# Mutations in a minibinder against an actinomycete single-stranded DNA-binding protein

Target, a single-stranded DNA-binding protein from Actinomycetes: MSTRVPISIEGNLVADPDYGESQNGTKFAKFTVAVTDRKLEDGKWVDGDTQYHRTTVFGRTAENVRASLAKGDTVIVNGNLEFRHWTDQATGEPRAATEVVADSVGPSLRYATAEVTRRAPKADGPAASATGPSFDGRTTQDPSAVLA

Starting minibinder, 94 residues: EKYYSADRFAENVRLNLSLDDKVFSESDIKSFNSFFENSLYFYLRENGRDELTRKEAIRAFDELLAVIEADASSKGKDVDIDSLRPKLLAFLDQ

The two are predicted to dock like this:
């Protein structure tokens, strides 16, 4: 029986995301999110401990992360926390490693505003670049995008 | 080509990387070391090996330095990252 550990985190990118493509052609982005607790003590907000979450996102979301996010940006991540445990064969010590595999990532608006650019749907040949509300209203095979 | 022990590298960094205790608490340093070890073991798992390549070791150390720099920056403090990075080879060698 496998158990997924859902996680939602908000924090700052430690560095620019790393972007790559696996041998299977799967696009990915890797980044680290610093999550710092905030505590109210004596009427003042102070920082608590910081946790660092290694995060991976795949596919088109990875492309969007590469294009949109940079060192220092505050982000919200929703995904699953993966744990691995093993015993070091040389020393006998228990070892563990964790990462977040993200379903979604977005800029946080807690401290910033954002301007959103929607990605265009994938074009289906010439028709997808059709100019406005039909420069040729009655014909579906003309033109414009291809014959320009 | 040449491979490096993740445990030895992590231990050398934990014992020998000196950070200003007026900027970084013991809790901070523990978090840095935990992140660093997690990164090293992540590379081993991802590549199915018992040892690191030099490229992986460099990448993990640079990620550690980025974490340290980000933490200092969040406190409005500076850390001289440029003085820390050259120590990489010494940490890899023992």
């Amino acid at each position: 029986m496998s158990t997924r550990v859902p996680i939602s985190i908000e924090g700052n990118l430690v560095a620019d995301p790393d972007y790559g493509e696996s041998q299977n052609g799967t696009k990915f982005a890797k980044f680290t999110v610093a999550v710092t607790d905030r505590k109210l003590e004596d009427g003042k907000w102070v920082d608590g401990d910081t946790q660092y979450h290694r995060t991976t996102v795949f596919g088109r979301t990875a492309e969007n992360v590469r294009a949109s996010l940079a060192k220092g940006d505050t982000v919200i991540v929703n995904g699953n926390l993966e744990f691995r445990h093993w015993t070091d064969q040389a020393t006998g010590e228990p070892r563990a490693a964790t990462e977040v595999v993200a379903d979604s990532v977005g800029p946080s608006l807690r401290y910033a505003t954002a301007e959103v650019t929607r990605r265009a749907p994938k074009a289906d040949g010439p028709a997808a670049s059709a100019t406005g509300p039909s420069f040729d209203g009655r014909t579906t095979q003309d033109p414009s995008a291809v014959l320009a | 080509e040449k491979y490096y022990s993740a445990d030895r590298f992590a231990e050398n960094v934990r014992l020998n990387l000196s950070l200003d205790d007026k900027v970084f608490s013991e809790s901070d340093i523990k978090s840095f070391n935990s992140f660093f070890e997690n990164s090293l073991y992540f590379y081993l798992r991802e590549n199915g090996r018992d040892e690191l390549t030099r490229k992986e070791a460099i990448r993990a150390f640079d990620e550690l330095l980025a974490v340290i720099e980000a933490d200092a920056s969040s406190k409005g403090k500076d850390v001289d990252i440029d003085s820390l990075r050259p120590k990489l080879l010494a940490f890899l060698d023992q």

The site lay mostly on the target's β-strands, facing binder helices 2 and 3. Target V14, T32 and Y52 offered one packing surface and W86 another, while target K30, R54, K71 and R95 paired with acidic binder residues. All complexes were modelled, and the binding outcomes were predicted from them rather than measured. Each trial was built on, and compared with, the best design so far, called the baseline.

## 1. D50S and E51L

The predicted effect of D50S and E51L on binding, judged against the starting design, was a large improvement. Neither loop position touched the target consistently, before or after. Elsewhere, binder S39 gained a hydrogen bond to target R54 and binder R45 settled against target W86, while binder E37 lost its salt bridge to target R95. Local contacts did not explain the gain, and neither mutation could be credited alone. Both were carried forward.

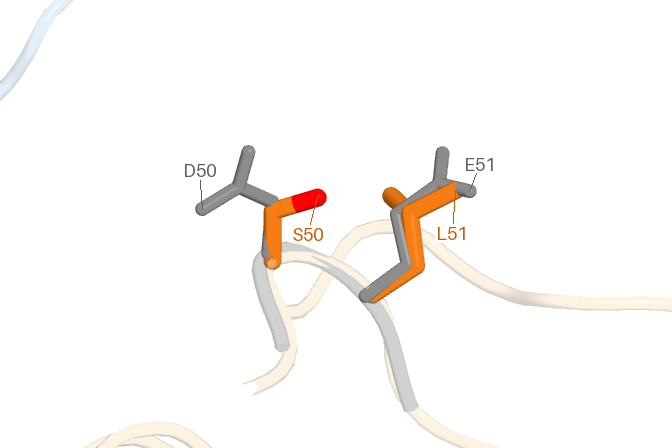
D50S and E51L, with old side chains gray and new ones orange; target residues, blue in close-ups, are too distant to appear here. Each close-up shows one of several predicted models, with close polar atoms joined by dashes; some don't hold up in repeat predictions, and the text doesn't count them.

## 2. F32W and F35Q

With F32W and F35Q in place, the target was predicted to be engaged far worse than by the baseline. Both helix 2 phenylalanines had rested against target Y52, and F35 also against target T32. The variant could not be placed reliably, possibly because a bulkier ring and a polar amide together disrupted this aromatic cluster.

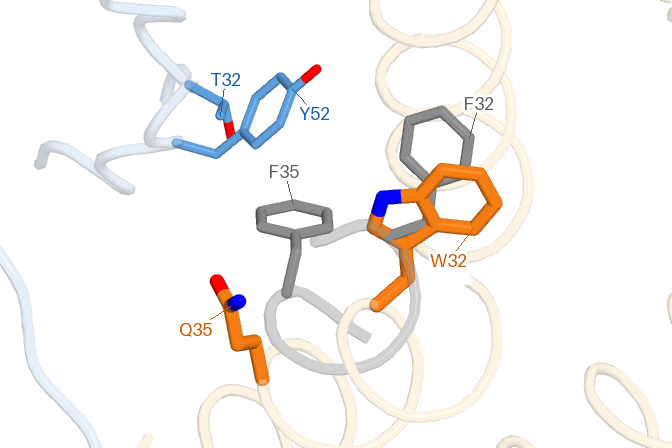
F32W and F35Q with target T32 and Y52.

## 3. F32W

The modelled interaction of the variant carrying F32W alone lost strength against the baseline. Tryptophan kept the phenylalanine's contact with target Y52 and added a hydrogen bond to it. That bond apparently did not make up for a poorer fit of the larger ring.

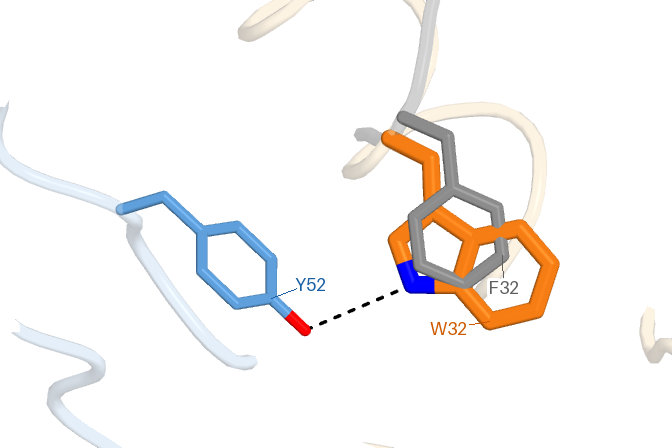
F32W with target Y52.

## 4. D7Y

There was reason to expect that D7Y made binding much weaker. In the baseline, this helix 1 aspartate formed a salt bridge with target R95. Tyrosine only grazed target D88, and the binder shifted, suggesting that the charge pair had helped hold it in position.

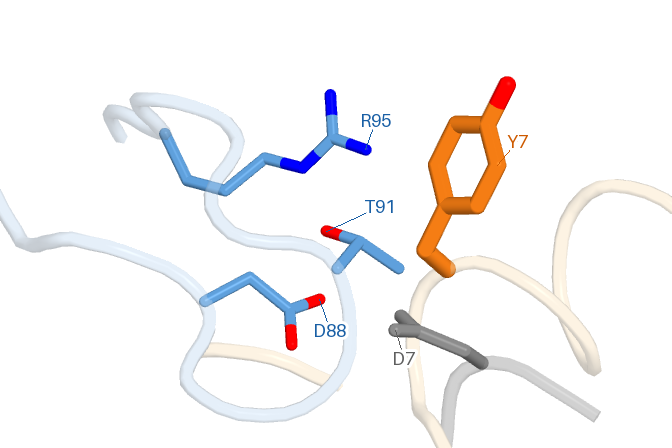
D7Y with target D88, T91 and R95.

## 5. A66G and D71Y

The computed effect of A66G and D71Y was a large reduction in binding. On helix 3, A66 had brushed target V14 and A15, whereas glycine brushed only V14. Binder D71's marginal contact with target Y52 disappeared with tyrosine. The binder moved, gaining contacts with target D18 and T32 but losing polar links to target D49, T50 and R95. Glycine may have loosened the helix, although the mutations were not tested separately.

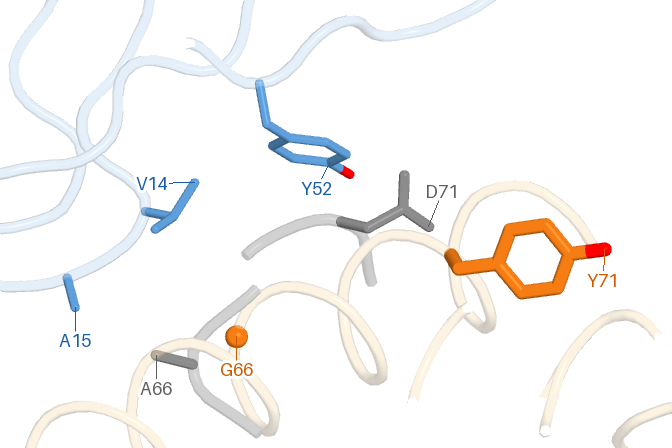
A66G and D71Y with target V14, A15 and Y52.

## 6. Y41V

With Y41V in place, predicted engagement of the target fell far below that of the baseline. The helix 2 tyrosine had lain against target W86 and R95 and hydrogen-bonded to R95. Valine touched target W86 and A97 but no longer R95, probably because it lacked both the ring's reach and its hydroxyl.

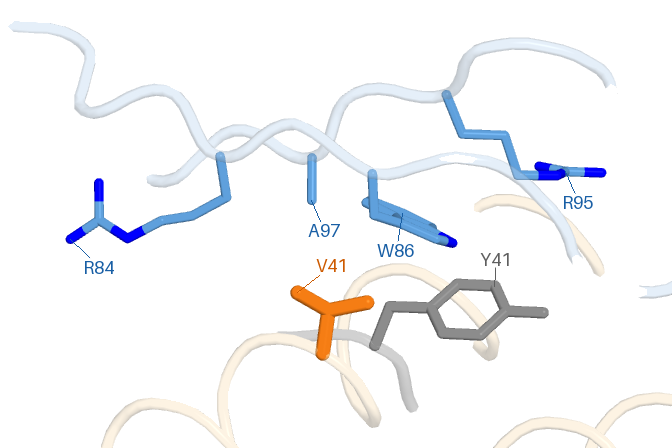
Y41V with target R84, W86, R95 and A97.

## 7. R59E

The R59E variant's predicted interaction lost much strength against the baseline. Neither arginine nor glutamate at this helix 3 position made a persistent target contact, so direct contacts did not explain the loss. Repulsion between the new carboxylate and nearby target D18 was one possibility.

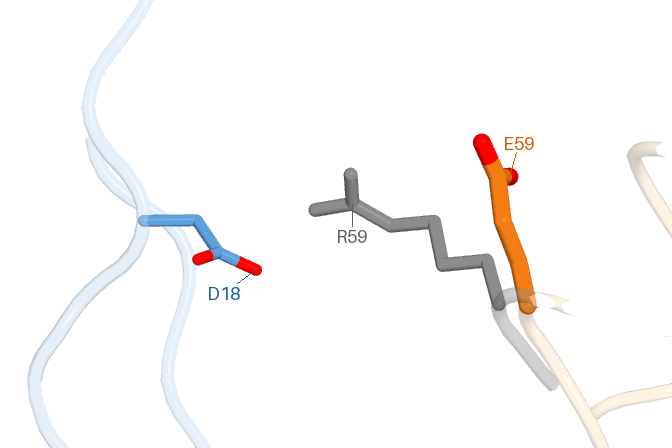
R59E with target D18.

## 8. S27D and A70L

S27D and A70L together were expected to make binding much weaker. On helix 2, S27 had hydrogen-bonded to target D49, whereas aspartate found no lasting partner. On helix 3, leucine met target V14 as alanine had. The binder repositioned, gaining contacts with target K30, R54 and R95 but losing hydrogen bonds to the target backbone and the contact of binder F32 with target Y52. Repulsion from D49, crowding at V14 or both may have been responsible.

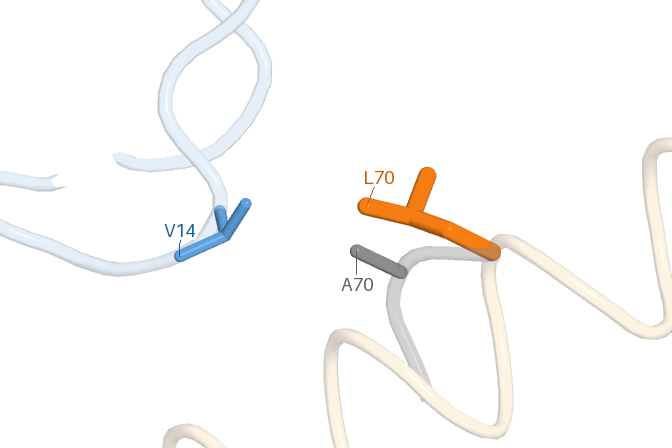
A70L with target V14.

## 9. E46G and V67E

Judged against the baseline, E46G and V67E brought a large reduction in predicted binding. Binder loop residue E46 had formed a salt bridge with target K30, and V67 on helix 3 had nestled against target V14 and Y52. No dependable bound arrangement emerged. Removing a charge pair and putting a charge into a hydrophobic contact were both plausible causes.

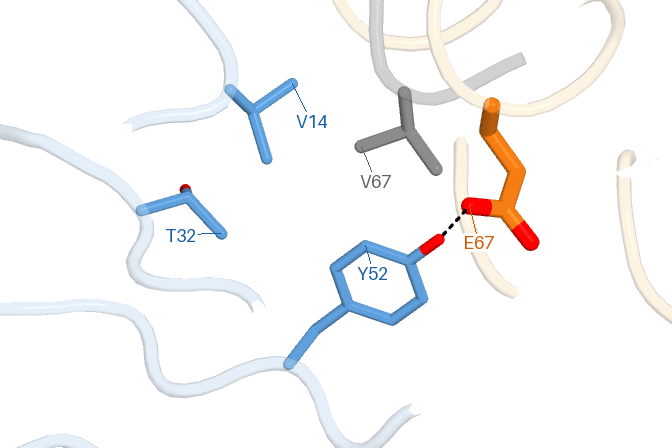
V67E with target V14, T32 and Y52.

## 10. V67F

With V67F in place, the target was engaged far worse in the prediction. Phenylalanine kept valine's contact with target Y52 but not with V14. The binder shifted, exchanging polar contacts made by its D7, S27 and S31 for others along helix 2. The ring was probably too large for the space that valine filled.

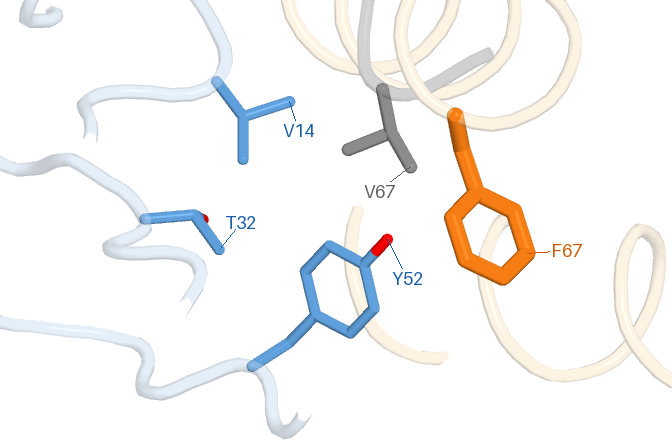
V67F with target V14, T32 and Y52.

## 11. F35W and E63G

The computed interaction of the F35W and E63G variant was much weaker than the baseline's. Binder F35 had covered target T32 and Y52, while binder E63 had paired with target R54 despite lying near the like-charged target D18. The variant's placement was too uncertain to assign new contacts. An oversized ring, a lost salt bridge or a more flexible helix 3 could each have contributed.

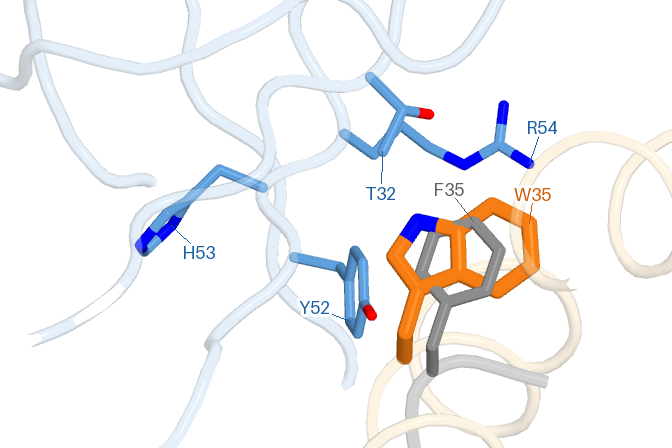
F35W, with the variant overlaid on the baseline's pose, beside target T32, Y52, H53 and R54.

## 12. S39D and F42W

There was reason to expect far weaker binding from S39D and F42W. On helix 2, S39 had hydrogen-bonded to target R54, and F42 had leaned on target R54 and E99. The variant yielded no trustworthy complex. Tryptophan may have been too bulky, or the short aspartate poorly placed, but their effects could not be separated.

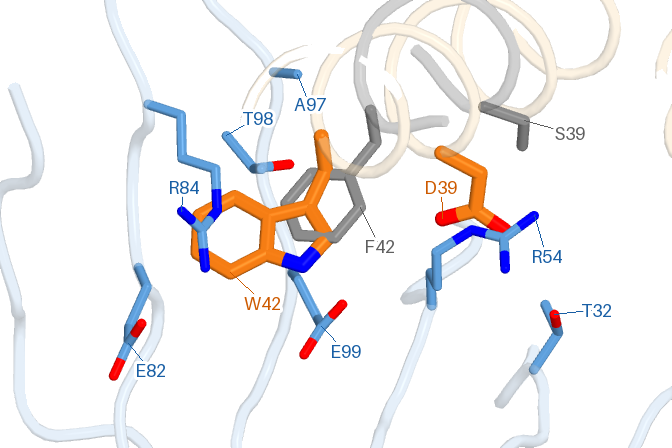
S39D and F42W, overlaid on the baseline's pose, with target residues including R54, A97 and E99.

## 13. S31A and Y43E

The predicted effect of S31A and Y43E, both on helix 2, was roughly neutral. S31 had hydrogen-bonded to the backbone of target T50 and pressed against target Y52; alanine only skimmed them. Glutamate turned Y43's faint contact with target R54 into a salt bridge, although binder S39 lost its hydrogen bond to that arginine. Packing also appeared at target E82 and R84. Gains and losses may have cancelled, and the baseline was retained.

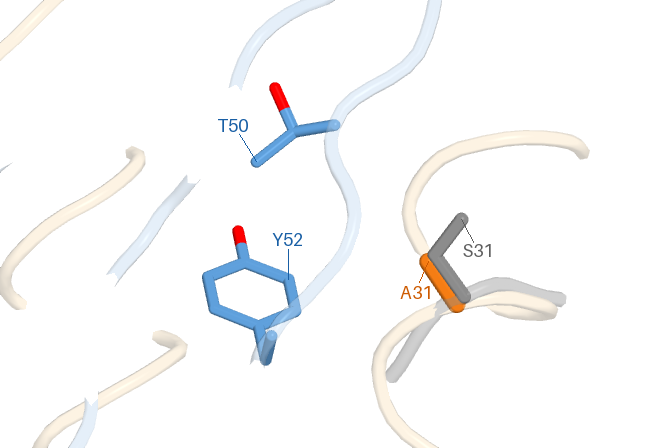
S31A with target T50 and Y52.

## 14. S39E

With S39E in place, the target was predicted to be engaged better than by the baseline. Serine's hydrogen bond to target R54 gave way to salt bridges with target K30 and R54. Binder E63 switched from target R54 to K30, and binder Y41 lost its hydrogen bond to target R95. Glutamate's length and charge probably suited it to spanning this basic patch, and the mutation was carried forward.

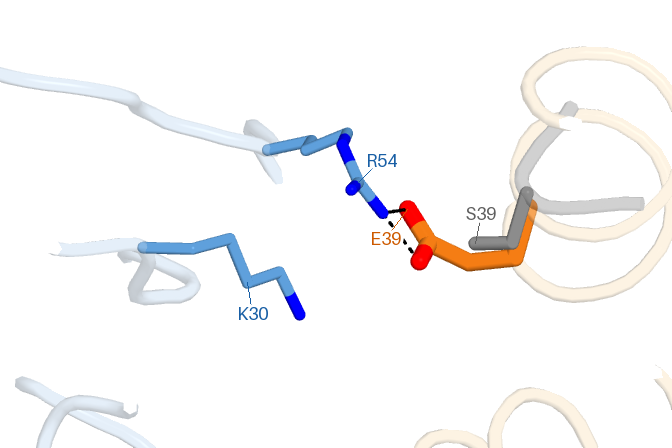
S39E with target K30 and R54.

## 15. Y41F

The modelled interaction of the Y41F variant lost strength against the new baseline. Tyrosine had contacted target W86 and R95; phenylalanine kept only W86, and the binder shifted. The hydroxyl therefore seemed to help seat the ring against R95, even though this baseline lacked the hydrogen bond.

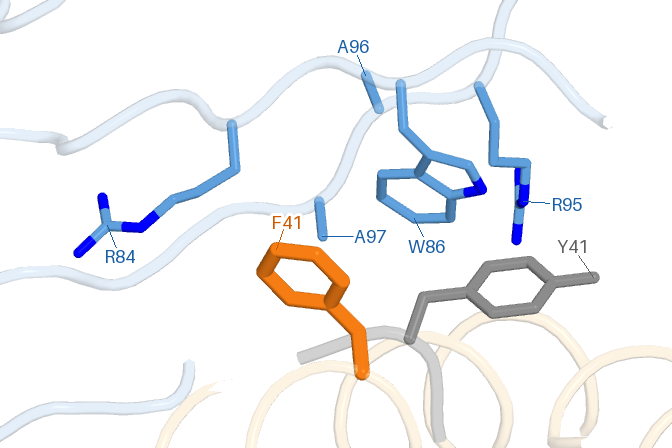
Y41F with target R84, W86, R95, A96 and A97.

## The best design and what the predictions favored

The best design carried S39E, D50S and E51L: EKYYSADRFAENVRLNLSLDDKVFSESDIKSFNSFFENELYFYLRENGRSLLTRKEAIRAFDELLAVIEADASSKGKDVDIDSLRPKLLAFLDQ

It was predicted to bind far better than the starting design, with a confidently modelled interface. In this complex, binder S50 hydrogen-bonded to target D88 and the A90 backbone, and binder R59 paired with target D18. These contacts offered possible, though indirect, explanations for trials 1 and 7.

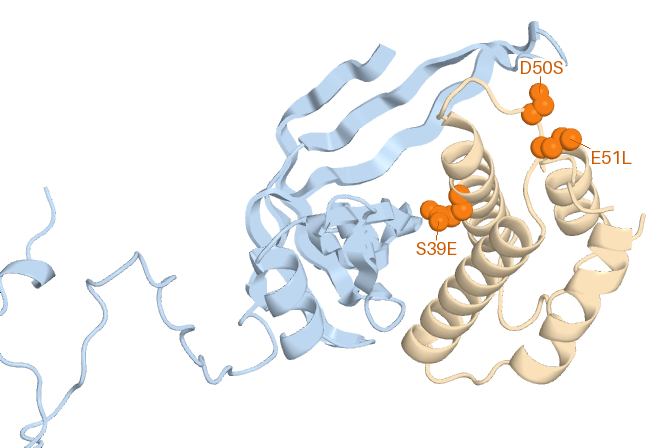
The final complex, with the target pale blue, the binder pale orange and the S39E, D50S and E51L side chains as orange spheres.

The predictions favored closely sized side chains over target V14, T32 and Y52: phenylalanines at binder positions 32 and 35, valine at 67 and alanine at 70. Binder Y41 suited target W86 and R95, and binder F42 suited target R54 and E99. Around this core they favored complementary charge, with binder D7 facing target R95, E39 facing target K30 and R54, and R59 facing target D18. Serine and leucine were preferred to the acidic pair at binder positions 50 and 51. Evidence for positions 35, 42, 50, 51 and 70 came only from paired mutations. The changes to avoid, on these predictions, were enlarging the core side chains or making them polar, trimming Y41, and removing or reversing the matched charges.